Designing a nanobody against a GntR family transcriptional regulator

This site on a GntR family transcriptional regulator from Bacillota posed a mixed chemical problem. Its helices set charged side chains beside greasy ones, while an adjoining loop exposed bare backbone. A binder had to cover the nonpolar surface without leaving buried polar groups unpaired.

Target sequence: MEILISYQSKDPIYIQIVSQIKKLVLDGKLKHGDSIPAMRSLAKDLNVSVITVQKAYEILRDEGFLNTVVGKGTFVEMPEMHDLKINQKANLITKIDETIKFAYINGFNSDEFLDLVNLQVKLFDDMRKEK

Starting nanobody: QVQLVESGGGSVQAGGSLRLSCAASGYSLSDLDIGWFRQAPGKEREGVAALDNEIGIIYYADSVKGRFTVSLDNAKNTVYLQMNSLKPEDTALYYCAALSRDDDEDVFGSDYAYWGQGTQVTVSA

The structures and binding effects described here, however plausible, were only predicted, never measured. Numbering is sequential along each chain, not an antibody scheme, and residues are the nanobody's unless marked as the target's.

Initially, D33 in CDR1 and D52 and E54 in CDR2 formed salt bridges with target R40. Framework F37 and CDR3 residue F108 met the target loop around G71. A script made each mutant from the incumbent, the best design so far, and mutations carried forward only when a mutant displaced it.

1. A50Y+D104Q+S110T changed an aspartate paired with target K44, plus A50 and S110, which grazed target V70 and G71 respectively. This binder was a far weaker predicted hit than the incumbent. No reliable binding pose emerged, though losing the charge pair may have contributed.

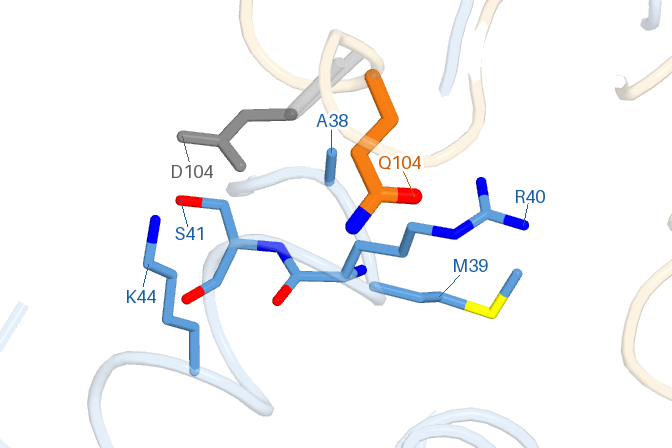
D104Q overlaid on the earlier pose, with the old side chain gray, the new one orange, and target residues including R40, S41 and K44 blue. In every panel, a dashed line is a polar contact in that particular model; only those that persist from model to model count as bonds in the text.

2. A50T+Y59N altered two CDR2 residues that brushed target V70, with Y59 also skimming target M39, Q54 and R61. By the model's reckoning, it was a much weaker binder than the incumbent. It could not be placed confidently, and such faint contacts did not explain the loss.

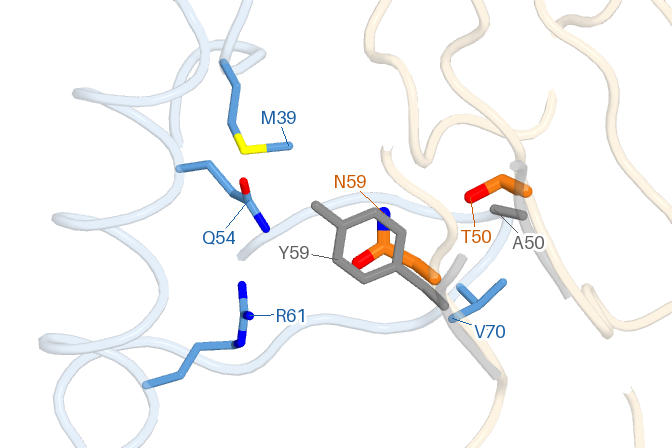
Y59N and A50T beside target M39, Q54, R61 and V70.

3. E54M+V107Y+F108I replaced an acid paired with target R40, a valine grazing that arginine, and a phenylalanine that lay against target M39, T68 and G73 while bonding to the loop's backbone. The computed interaction was far weaker than the incumbent's. Without a dependable structure, lost charge and altered packing were both plausible causes.

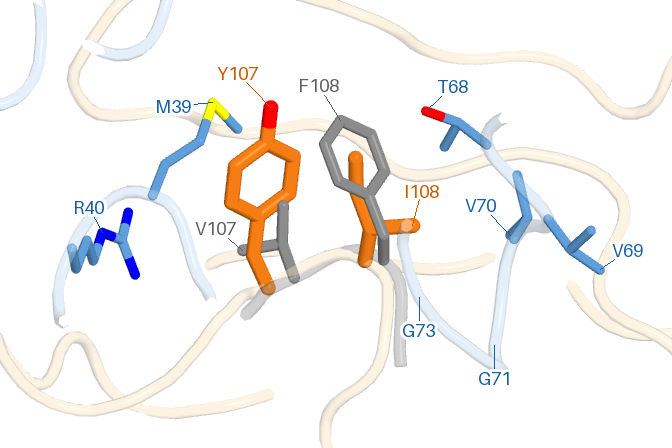
F108I and V107Y near target M39, R40, T68 and G73.

4. I57L+F108L changed that same phenylalanine and a CDR2 isoleucine resting on target Q54. The mutant was a far stronger predicted hit and became the incumbent. L57 still met target Q54. L108 kept target T68 and the backbone hydrogen bonds to target G71, K72 and G73, but stopped packing against target M39 and G73. A smaller side chain may have let the backbones pair more comfortably, though neither mutation was tested alone.

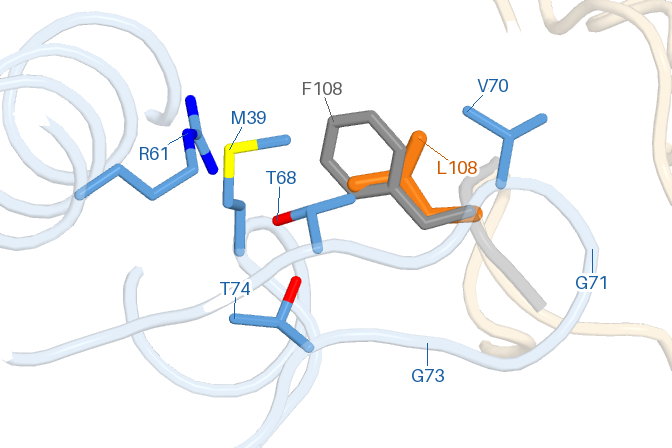
F108L among target M39, T68, G71 and G73.

5. E54L+L57F replaced the glutamate touching target R40 and V50 and the leucine on target Q54. The model judged this a weaker binder than the incumbent. L54 lay against both former partners but lost the salt bridge, while F57 only skimmed target Q54 and E58. Nonpolar contact probably did not repay what was lost.

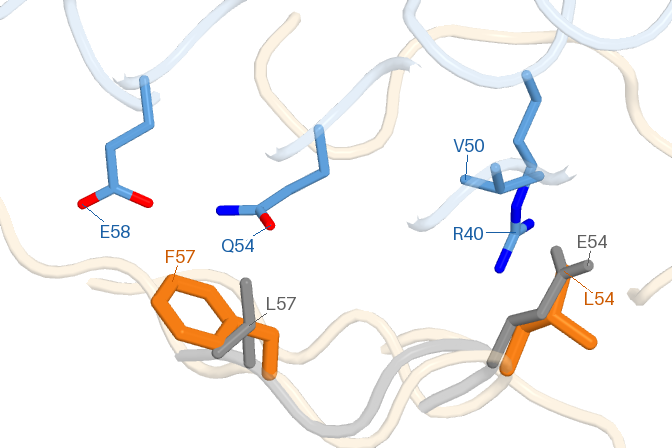
E54L and L57F with target R40, V50, Q54 and E58.

6. R101V+D104Y+G109S changed three CDR3 residues: an arginine close to the like-charged target R40, the partner of target K44, and a glycine brushing the target loop. Carrying these, the nanobody was expected to interact far more weakly than the incumbent. Its placement was uncertain, and any relief of repulsion was apparently outweighed.

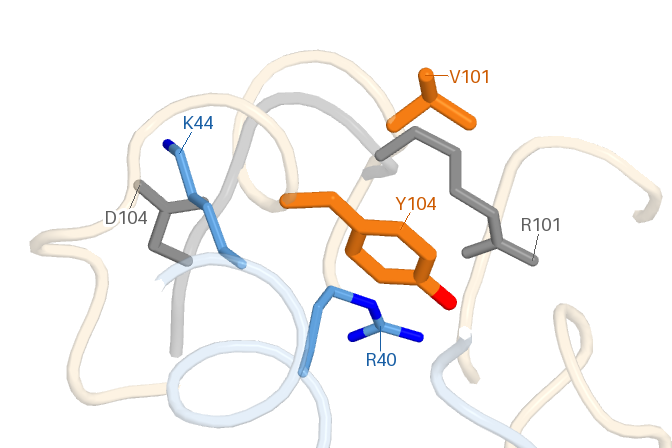
D104Y and R101V overlaid on the earlier pose, near target R40 and K44.

7. I55L+D104G+D106E altered an isoleucine nestled against target V50, I51 and Q54, and the aspartates meeting target K44 and A38. This was a weaker predicted hit than the incumbent. E106 kept target A38, but L55 lost target I51 and G104 made no lasting contact. Either loss could have been responsible.

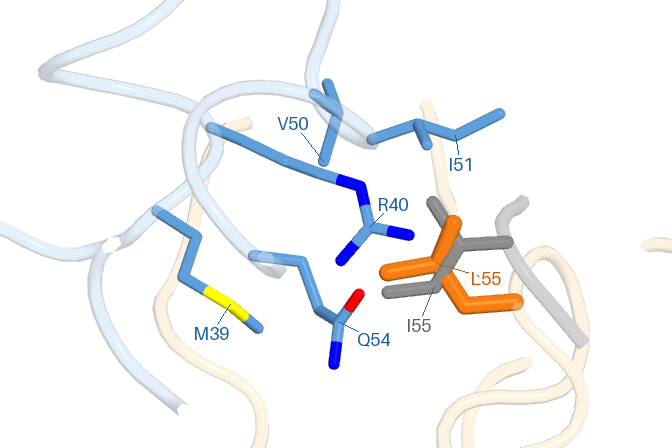
I55L facing target V50, I51 and Q54.

8. L57F+D106Y+G109R enlarged residues that rested on target Q54, rested on target A38 and grazed the target loop, respectively. By the model's estimate, it bound far more weakly than the incumbent. No trustworthy complex resulted, so crowding was only a guess at the cause.

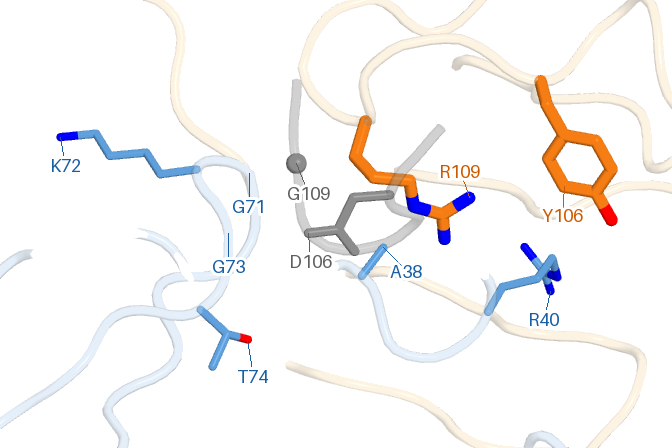
D106Y and G109R overlaid on the earlier pose, near target A38, G71, K72 and G73.

9. D104G+G109A removed the acid paired with target K44 and added a methyl group beside the target loop. The modelled interaction was much weaker than the incumbent's, with no settled pose. Because mutant 7 had docked despite D104G, suspicion fell on G109A. Glycine can adopt backbone angles that other residues resist.

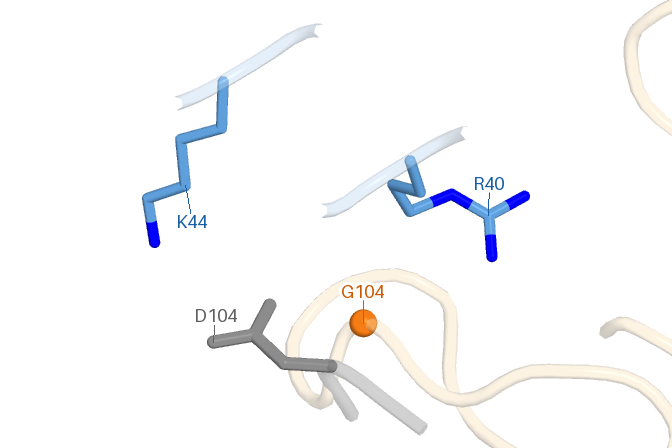
D104G overlaid on the earlier pose, beside target R40 and K44.

10. D52L+D102E+D103S replaced one of the acids on target R40 and two CDR3 aspartates without persistent contacts. It was a stronger predicted hit and took over as incumbent. L52 and Y59 now pressed against target M39, R101 made a backbone hydrogen bond to target R40, and S103 grazed that arginine. E102 stayed free, and I55 lost target V50. Covering the methionine may have been worth more than a third acid on one arginine.

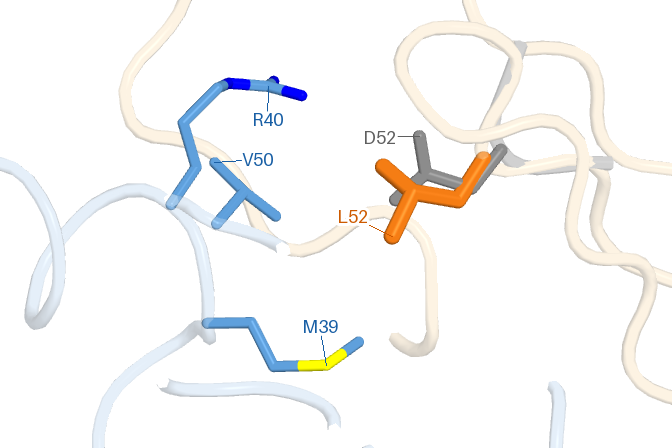
D52L beside target M39, R40 and V50.

11. L57I+R101H+D104R changed the residues packed against target Q54, hydrogen-bonded to target R40 and paired with target K44, respectively. The model rated it a stronger binder, making it the new incumbent. R104 lay along target S41 and K44, hydrogen-bonded to that serine's side chain and backbone, and formed a salt bridge with target D45. H101 kept the backbone bond and added packing against target R40. L52 gained target V50, while I57 only brushed target Q54. Arginine's reach and less positive charge at 101 were both plausible contributors.

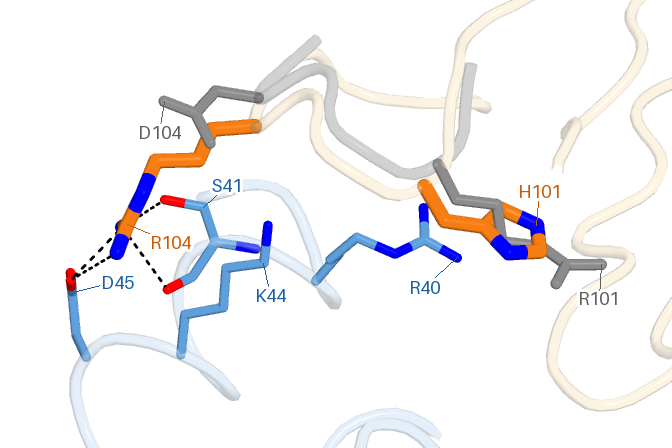
D104R and R101H with target R40, S41, K44 and D45.

12. A50L+E54D+D106A enlarged the alanine near target V70, shortened the acid on target R40 and V50, and trimmed the aspartate on target A38. The predicted interaction was far weaker than the incumbent's. No pose was convincing, so blame could not be assigned, though aspartate may have lacked glutamate's reach.

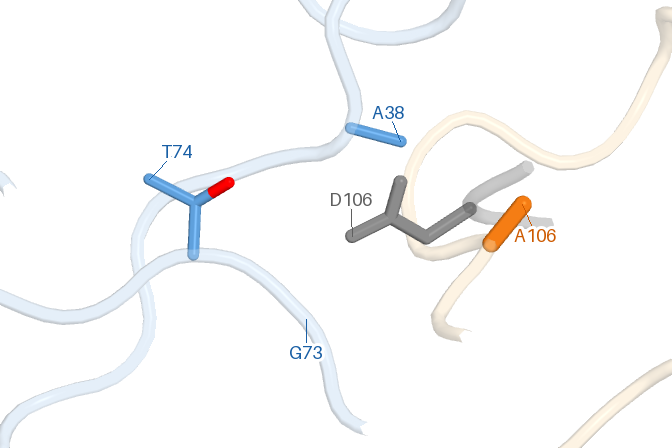
D106A overlaid on the earlier pose, near target A38, G73 and T74.

13. A50L+I55V+R104S changed the same alanine, the isoleucine on target V50, I51 and Q54, and the arginine spanning target S41, K44 and D45. The result was a weaker computed hit than the incumbent. V55 kept its partners, L50 settled against target V70 and L52 gained target Q54. However, F37 lost target G71, and S104 merely grazed target A38 and S41. Losing the arginine's network was the likeliest cost.

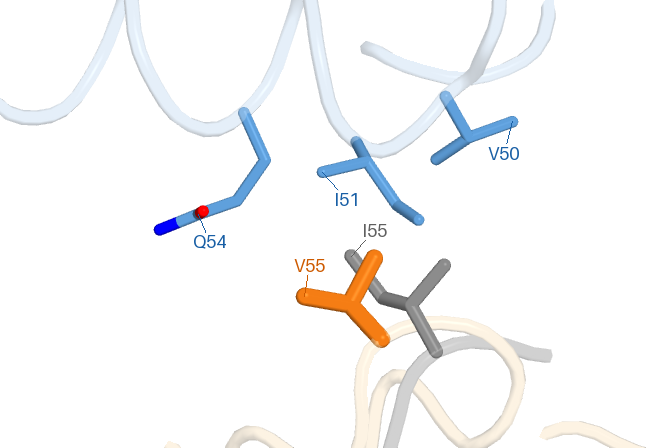
I55V against target V50, I51 and Q54.

14. D33L+L108V replaced the CDR1 partner of target R40 and the leucine that met target T68 and the loop's backbone. By the model's reckoning, this was a far weaker binder than the incumbent. Its geometry was unresolved, leaving a lost salt bridge and valine's shorter, β-branched shape as suspects.

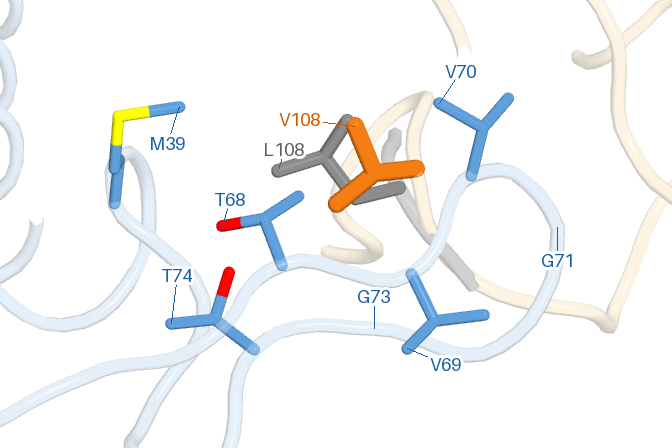
L108V near target M39, T68, G71 and G73.

15. S103R+L108E+G109R put charges in place of a serine skimming target R40 and K44, the leucine on target T68, and the glycine by the target loop. The expected interaction was much weaker than the incumbent's. No credible pose emerged. The arginines may have been repelled by nearby basic residues, and glutamate is costly to bury.

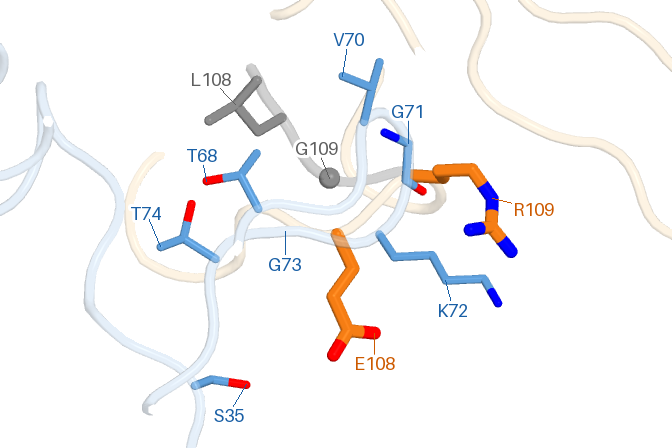
L108E and G109R overlaid on the earlier pose, near target T68, G71, K72 and G73.

16. H101R+R104D+L108F restored starting residues at the positions contacting target R40, target S41, K44 and D45, and target T68. This was a far weaker predicted hit than the incumbent and could not be docked with confidence. The loss fitted the idea that these positions had contributed to the earlier gains, without separating their shares.

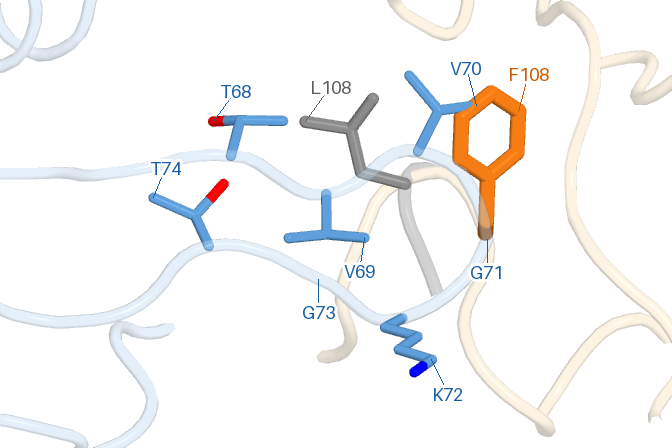
L108F overlaid on the earlier pose, beside target T68, V70, G71 and G73.

17. L52D+I57Y+G109D changed the leucine on target M39 and V50 and two residues lightly touching target Q54 and the target loop. The computed interaction was far weaker than the incumbent's. Y57 lay against target Q54 and E58 and hydrogen-bonded to target R61, while D109 found no steady partner. D52 paired with target R40, but that arginine lost its D33 salt bridge and H101 packing, and E102 lost a backbone hydrogen bond to target K44. The new contacts apparently could not offset that disruption.

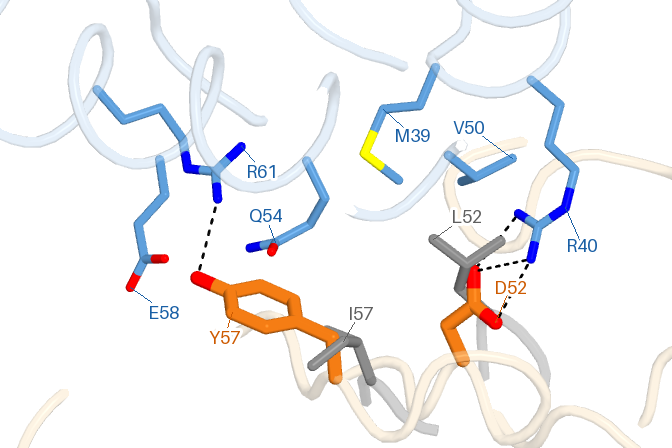
L52D and I57Y with target M39, R40, V50, Q54, E58 and R61.

The best design was mutant 11, which differed from the start by D52L+R101H+D102E+D103S+D104R+F108L, position 57 having returned to isoleucine. It had a confidently modelled interface and was predicted to bind far better than the starting nanobody.

Final sequence: QVQLVESGGGSVQAGGSLRLSCAASGYSLSDLDIGWFRQAPGKEREGVAALLNEIGIIYYADSVKGRFTVSLDNAKNTVYLQMNSLKPEDTALYYCAALSHESREDVLGSDYAYWGQGTQVTVSA

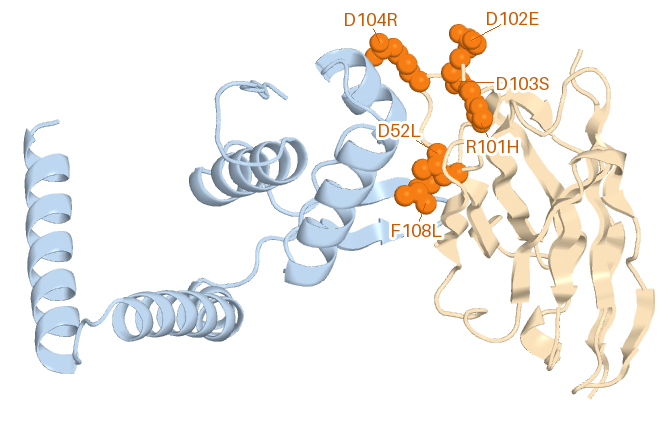
The whole final complex, with the target pale blue, the nanobody pale orange, and side chains that differ from the start as orange spheres.

On the charged part of the site, the predictions favored two acids, D33 and E54, around target R40, with histidine at 101 alongside. They also favored a long, positive arginine at 104, reaching target S41 and D45. The greasy part suited hydrophobic side chains: L52 and Y59 on target M39, and I55 on target V50 and I51. At the target loop, the preferred arrangement was backbone pairing through L108 and S110, with the leucine against target T68 and F37 against target G71.

The predictions argued against altering D33 or E54, restoring an acid at 52, or replacing A50, D106, L108 or G109. Every mutant that changed G109 fared far worse. Since mutations always came in groups, each of these single-position preferences remained an inference.